The nanobody in this exercise covers a largely helical face of a plasmid stabilization protein, where hydrophobic and aromatic side chains lie among charged ones and a strand runs along one edge.

Target sequence: MNVHWTHNAIEHLANIYEYITLNSPTYARQMVDRLTRRSAQIADQPLSGRRVPEYPAEDVRELIENPYRIIYRIKKDRIDVLAVIHGARLMPDAFEKNGG

Starting nanobody: EVQLQASGGGLVQPGGSLRLSCAASGIDFRLLFMSWYRQAPGKQREVVATIFRSGRTKYQDSVEGRFTISRDMAKNTVYLQMNSLKPEDTAVYFCNAVVVTYGLSEYWGQGTQVTVSS

A model of the two together, with the target as the first chain:
């Protein structure tokens, strides 16, 4: 099943890289690598992620790569990675047509 | 397809100045995290200065106040203005670009020699 990284999720990765690389470019590269390698797990086992507490009745799931949550939506013929957020951050209200 | 072309190295006396340039092609320049690294003989390559996608800059302590990283978005070029050069700044300087998409891609330019001789 194909995994597509939304613009929002790519921006989250870039911001994570920028934040970590202030102190350690090596760790920044390692963290981005870990987060993106989770795409293979999502592609292989889309249902292996747990339902997010914020959207319990939707087709939105998460995988944990501490300290980050990788938020994805399962569609008919693809999976969209919607966000990569720090576990302490508040979830947005919705991922559907709320802002574009 | 992404190419980084560095230039501007040379021989300079202590206290002198040089300006390095690194032209990027093959990618949207706005997506790049760009850095200058240097490698002195017998030492590991080290980051000297970084300009982030936001325009924010960061410097190695030993060069802060003497070196300035900047960019020209119209020319897709990053610069390193090196002032008050010291013999310890002698190294091969490399430009580096990082792109974060659904992974991390890293690109290196060829080295340009900077020699500060007393």
């Amino acid at each position: 099943m194909n995994v597509h990284w939304t613009h929002n999720a790519i921006e989250h990765l870039a911001n994570i890289y920028e934040y970590i690389t202030l102190n350690s470019p090596t760790y920044a590269r390692q963290m981005v690598d870990r987060l993106t390698r989770r795409s293979a797990q999502i592609a292989d086992q889309p249902l292996s992620g747990r339902r997010v507490p914020e959207y319990p009745a939707e087709d939105v799931r998460e995988l944990i790569e501490n300290p980050y949550r990788i938020i994805y939506r399962i569609k008919k013929d693809r999976i969209d990675v919607l966000a990569v957020i720090h576990g302490a951050r508040l979830m947005p209200d919705a991922f559907e047509k709320n802002g574009g | 397809e992404v190419q980084l072309q560095a230039s501007g190295g040379g021989l300079v006396q202590p206290g002198g100045s040089l300006r390095l340039s690194c032209a990027a092609s093959g990618i949207d320049f706005r997506l790049l995290f760009m850095s200058w690294y240097r490698q002195a003989p017998g030492k590991q390559r080290e980051v000297v200065a970084t300009i982030f996608r936001s325009g924010r800059t960061k410097y190695q302590d030993s060069v802060e106040g003497r070196f300035t990283i900047s960019r020209d978005m119209a020319k897709n070029t990053v610069y390193l203005q090196m002032n008050s050069l010291k013999p310890e700044d002698t190294a091969v300087y490399f430009c580096n670009a990082v792109v974060v998409t659904y992974g991390l891609s890293e690109y290196w330019g060829q080295g340009t020699q900077v020699t500060v001789s007393s």

One helical stretch of the target presents Glu11, Leu13, Ala14, Tyr17, Glu18 and Leu22. Further along the chain come Arg29, Val32 and Thr36, while the strand supplies Trp5. Numbering is sequential along each chain, with no antibody scheme applied.

All structures and binding effects here are computed, and none has been checked by experiment. Each step mutates the binder and is compared with the best design so far.

## Step 1: Position 102

Binder Tyr102, in CDR3, rests against target Trp5. What does Y102E do?

Prediction: The mutation is computed to be favorable and is carried forward. Glu102 still touches Trp5 and adds a hydrogen bond to its backbone, which may anchor the loop at the strand.

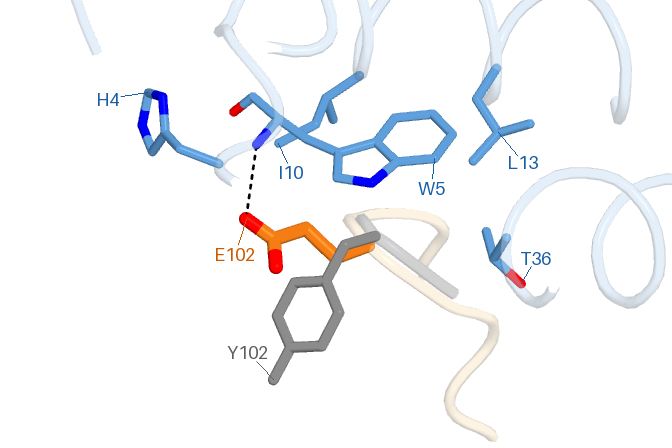
Y102E near target Trp5, Ile10 and Leu13, with the old side chain gray, the new one orange and target residues blue. In every panel, a dashed line is a polar contact in that particular model; the discussion ignores those that don't recur across predictions.

## Step 2: Position 100

Val100 of CDR3 nestles against target Leu13, Ala14 and Tyr17. How does V100N compare?

Prediction: It is inferior by the score. The binder repositions, and Asn100 meets target Ile10, Leu13 and Thr36, leaving Ala14 and Tyr17. A polar amide probably suits this hydrophobic patch less well than valine.

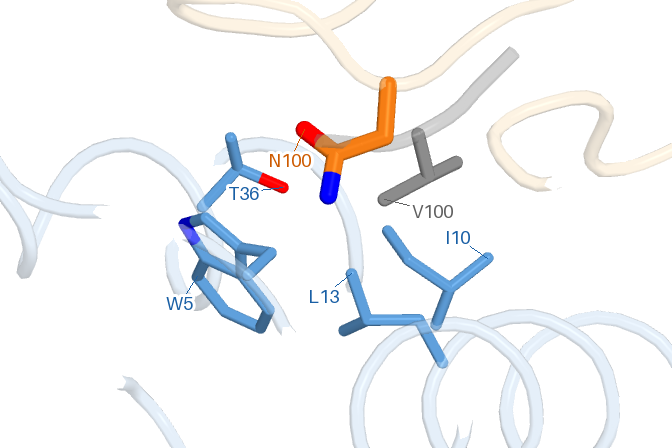
V100N near target Ile10, Leu13 and Thr36, with the old binder overlaid on the new pose.

## Step 3: Position 53

Arg53 of CDR2 forms a salt bridge with target Glu11. What follows from R53N?

Prediction: This mutation is expected to hurt. Asn53 only grazes Glu11, and the binder settles differently. The short, neutral side chain presumably lacks the reach and charge to pair with the glutamate.

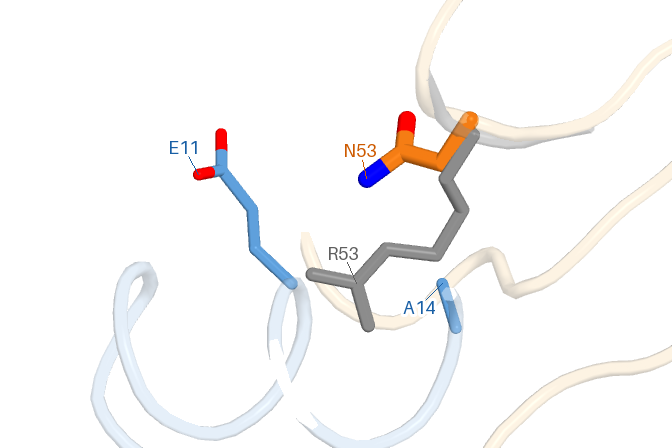
R53N near target Glu11 and Ala14, with the old binder overlaid on the new pose.

## Step 4: Positions 104 and 106

In CDR3, Leu104 lies against target Tyr17, Arg29 and Val32, and Glu106 pairs with Arg29. What is the effect of L104Q+E106R?

Prediction: Predicted affinity decreases sharply. The binder moves, Gln104 trades leucine's contacts for target Asp33, and binder Arg106 sits near the positive Arg29. Lost hydrophobic contact and charge repulsion could both contribute.

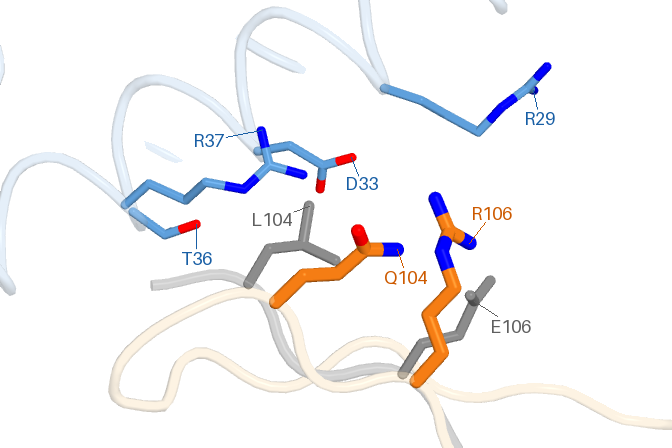
L104Q+E106R near target Arg29, Asp33 and Thr36, with the old binder overlaid on the new pose.

## Step 5: Position 100

Binder Val100 contacts target Leu13, Ala14 and Tyr17. How does V100P fare?

Prediction: It comes out far behind, and the model cannot place the binder reliably. Proline is nonpolar, but it restricts the backbone and lacks an amide hydrogen, so it may distort CDR3.

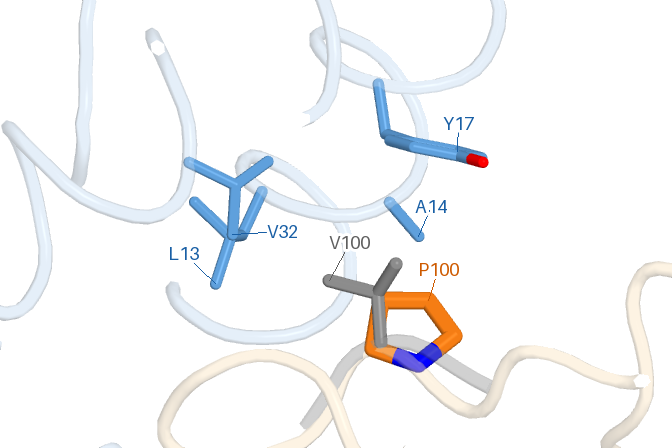
V100P with target Leu13, Ala14, Tyr17 and Val32.

## Step 6: Position 54

Ser54 of CDR2 hydrogen-bonds to target Glu18. What happens with S54I?

Prediction: The change is computed to be unfavorable. Ile54 hardly reaches Glu18, and losing the hydroxyl likely costs a polar interaction with little in return.

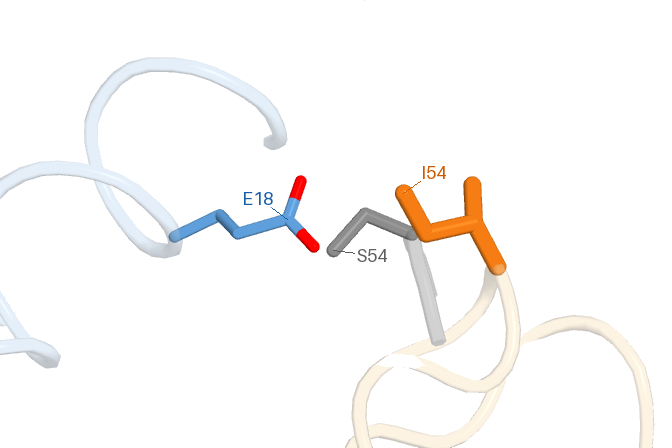
S54I beside target Glu18.

## Step 7: Positions 33 and 54

Phe33 of CDR1 covers target Ala14, Tyr17 and Glu18, and binder Ser54 bonds to Glu18. Does F33Y+S54F help or hurt?

Prediction: The pair is expected to hurt. In a rearranged complex, Tyr33 touches target Tyr17 and hydrogen-bonds to Arg29, while Phe54 lies on target Glu11, Ala14 and Asn15. These gains apparently fail to offset losses that include Ser54's hydrogen bond and binder Arg53's salt bridge.

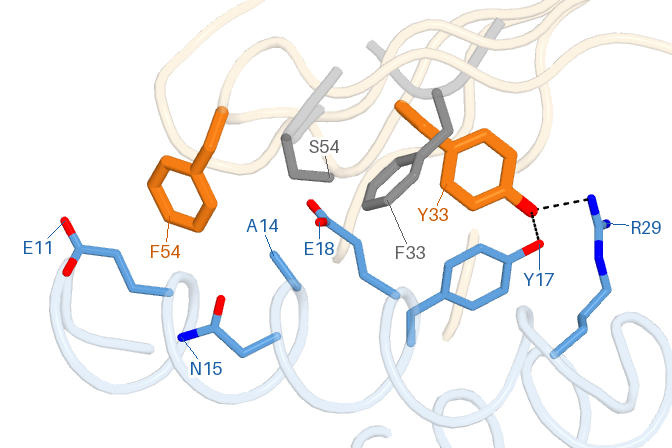
F33Y+S54F among target Glu11, Ala14, Asn15, Tyr17, Glu18 and Arg29.

## Step 8: Positions 33 and 52

Binder Phe33 contacts target Ala14, Tyr17 and Glu18, while Phe52 of CDR2 leans on target Glu18 and Leu22. Where does F33L+F52R rank?

Prediction: It comes out behind. Leu33 retains only Tyr17 and Arg52 only Glu18, and the binder slides, drawing its Val100 off the hydrophobic patch. Arginine may be a poor neighbor for Leu22, though neither mutation is tested alone.

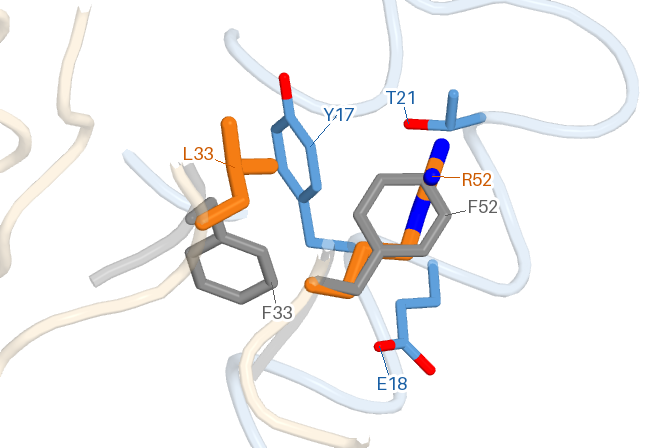
F33L+F52R near target Tyr17, Glu18 and Thr21, with the old binder overlaid on the new pose.

## Step 9: Positions 52 and 103

Binder Phe52 meets target Glu18 and Leu22, and Gly103 of CDR3 skims target Val32 and Thr36. What does F52L+G103S bring?

Prediction: Predicted affinity increases, and both mutations are kept. Leu52 preserves both contacts, while Ser103 brushes Thr36. Binder Ser54 gains a backbone hydrogen bond with Glu18, though binder Glu102 loses its bond to target Trp5. Leucine may fit more comfortably, or serine may steady the loop.

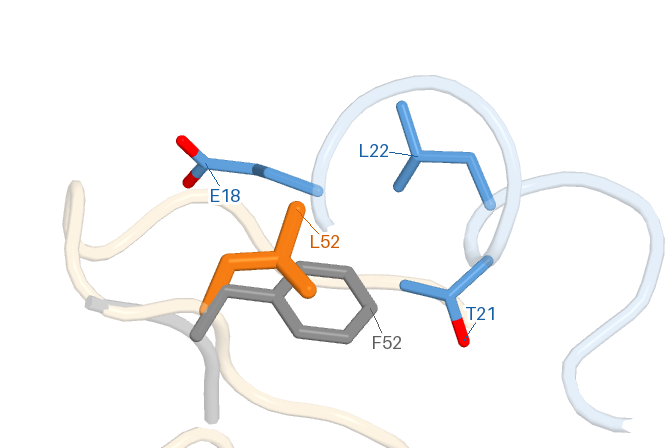
F52L beside target Glu18, Thr21 and Leu22.

## Step 10: Positions 58 and 98

Lys58 of CDR2 touches target Leu22 and hydrogen-bonds to its backbone, while Val98 of CDR3 abuts target Tyr17. How does K58Y+V98S score?

Prediction: It is far inferior by the score. Tyr58 touches Leu22 without the hydrogen bond, and binder Leu52 loses Leu22. Ser98 stays against Tyr17 and hydrogen-bonds to it, but this probably cannot replace valine's hydrophobic surface and lysine's bond.

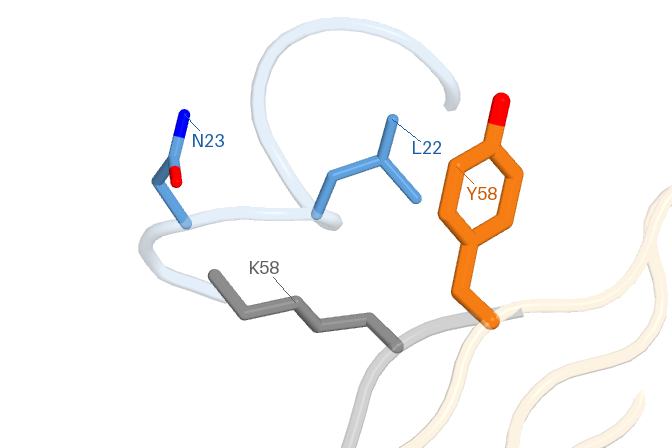
K58Y beside target Leu22 and Asn23.

## Step 11: Positions 58 and 102

Binder Lys58 bonds to the backbone of target Leu22, and binder Glu102 rests on target Trp5. What about K58Y+E102H?

Prediction: The combination is computed to be unfavorable. Tyr58 and His102 keep those neighbors, but the bond to Leu22 disappears, as does one between binder Tyr37 and target Arg29. Both K58Y designs fall behind, suggesting that lysine's hydrogen bond matters.

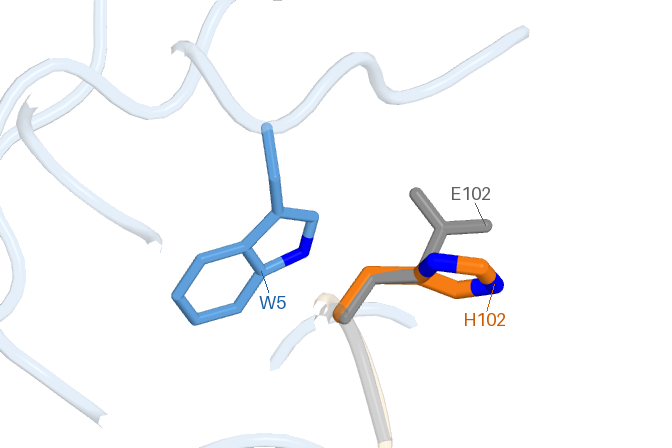
E102H beside target Trp5.

## Step 12: Positions 100 and 103

Binder Val100 sits against target Leu13, Ala14 and Tyr17, and binder Ser103 lightly contacts target Thr36. What results from V100Y+S103Y?

Prediction: Predicted affinity decreases steeply, and no dependable binding arrangement emerges. Either large ring could crowd CDR3 against the helices.

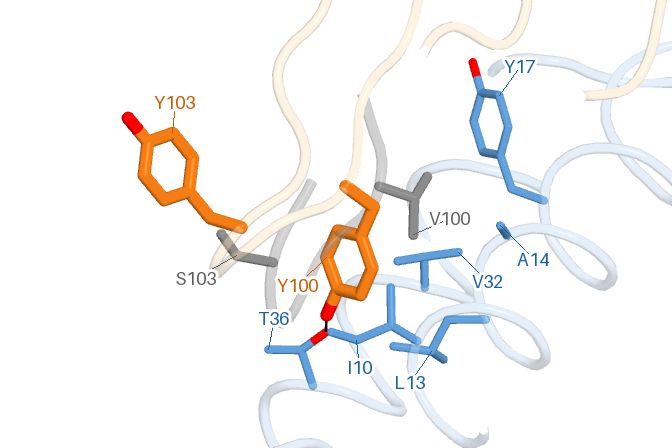
V100Y+S103Y with target Leu13, Ala14, Tyr17, Val32 and Thr36.

## Step 13: Positions 33 and 102

Binder Phe33 spans target Ala14, Tyr17 and Glu18, and binder Glu102 touches target Trp5. Does F33L+E102M alter the outlook?

Prediction: The score is essentially unchanged, and the pair is set aside. Leu33 keeps Tyr17 and Glu18, and Met102 keeps Trp5. Binder Arg53 gains hydrogen bonds with target Asn15 and Glu18 as binder Ser54 releases Glu18, so gains and losses may cancel.

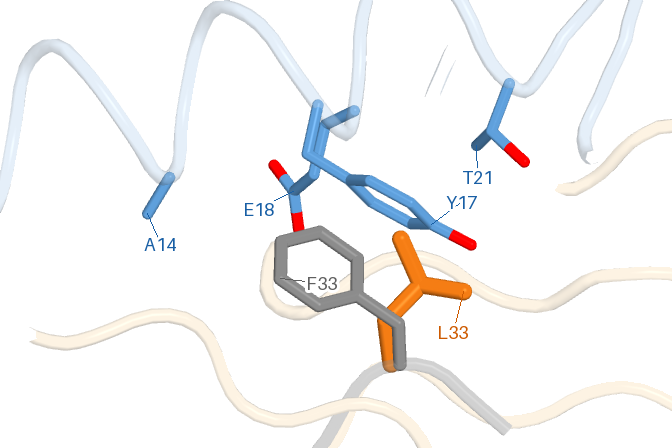
F33L near target Ala14, Tyr17, Glu18 and Thr21.

## Step 14: Positions 33 and 104

Binder Phe33 and Leu104 share target Tyr17, the former also touching target Ala14 and Glu18, the latter target Arg29 and Val32. How does F33I+L104Y perform?

Prediction: It comes out ahead and becomes the best design so far. Ile33 holds Tyr17 and Glu18, and Tyr104 keeps all of leucine's partners. Binder Arg53 again bonds to target Asn15 and replaces binder Ser54 at Glu18. That exchange brings no net gain in step 13, so the benefit may lie in tyrosine's broader surface or isoleucine's shape.

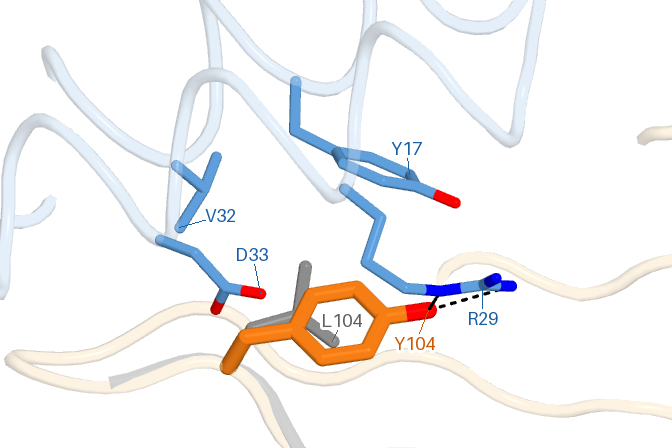
L104Y among target Tyr17, Arg29, Val32 and Asp33.

## Step 15: Positions 101 and 106

Thr101 of CDR3 grazes target Ile10 and Leu13, and binder Glu106 forms a salt bridge with target Arg29. What does T101Q+E106S change?

Prediction: Predicted affinity stays about level, and neither mutation is retained. Gln101 remains peripheral, and Ser106 has no lasting partner. Binder Glu102 regains its bond to target Trp5 and touches Ile10. Either this compensates, or the salt bridge contributes little.

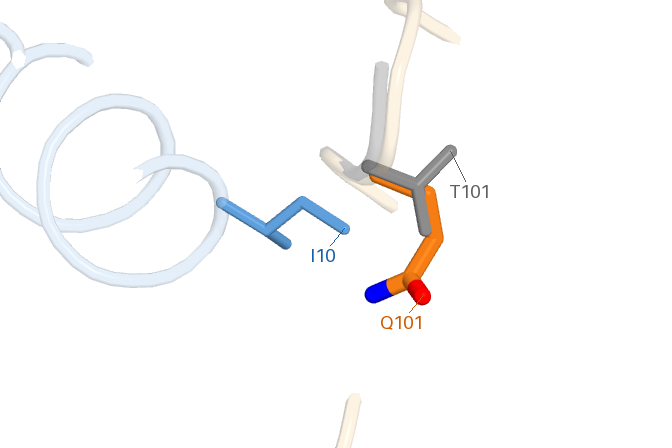
T101Q beside target Ile10.

## Step 16: Positions 52 and 103

Binder Leu52 lies against target Glu18 and Leu22, and binder Ser103 just reaches target Thr36. What comes of L52N+S103G?

Prediction: The pair is expected to hurt considerably. Asn52 loses Leu22, Gly103 skims target Val32 and Thr36, and binder Tyr104 loses target Tyr17. Reduced hydrophobic contact is a plausible cause, although glycine may also loosen CDR3.

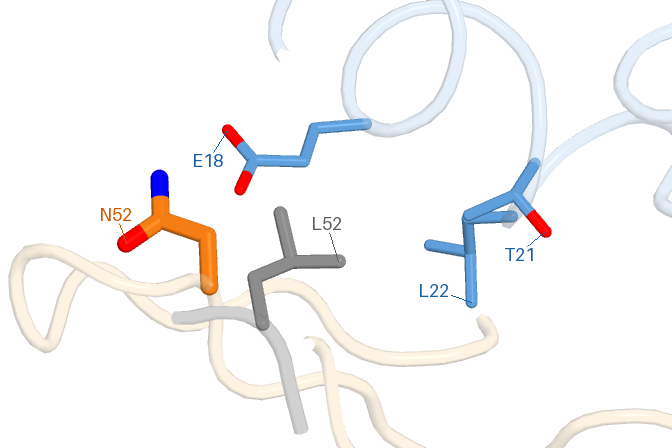
L52N near target Glu18, Thr21 and Leu22.

## What this target wants

The best design overall comes from step 14 and carries F33I+F52L+Y102E+G103S+L104Y. It is far superior to the start by the score, with a confidently modeled interface.

Final nanobody: EVQLQASGGGLVQPGGSLRLSCAASGIDFRLLIMSWYRQAPGKQREVVATILRSGRTKYQDSVEGRFTISRDMAKNTVYLQMNSLKPEDTAVYFCNAVVVTESYSEYWGQGTQVTVSS

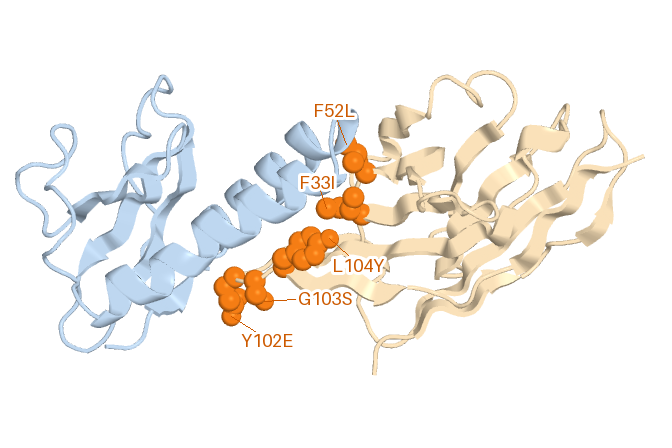
The final complex, with the target pale blue, the binder pale orange and side chains that differ from the start shown as orange spheres.

The predictions favor hydrophobic cover around target Tyr17, supplied by binder Ile33, Val98, Val100 and Tyr104. At binder position 100, valine outranks asparagine and proline. Position 104 accommodates leucine or tyrosine, and a nonpolar residue at 52 keeps target Leu22 covered.

Around this core, they favor binder Arg53 for target Glu11, Asn15 and Glu18, and binder Lys58 for the backbone of target Leu22. At binder position 54, serine does better than bulky hydrophobes, and at 102, glutamate does better than tyrosine beside target Trp5. Binder Glu106 complements target Arg29 but may be dispensable.

The predictions argue against polar replacements at binder positions 52, 98, 100 and 104, proline at 100, large rings at 100 and 103 together, and positive charge facing target Arg29. Much of this evidence comes from paired mutations, so the individual contributions remain uncertain.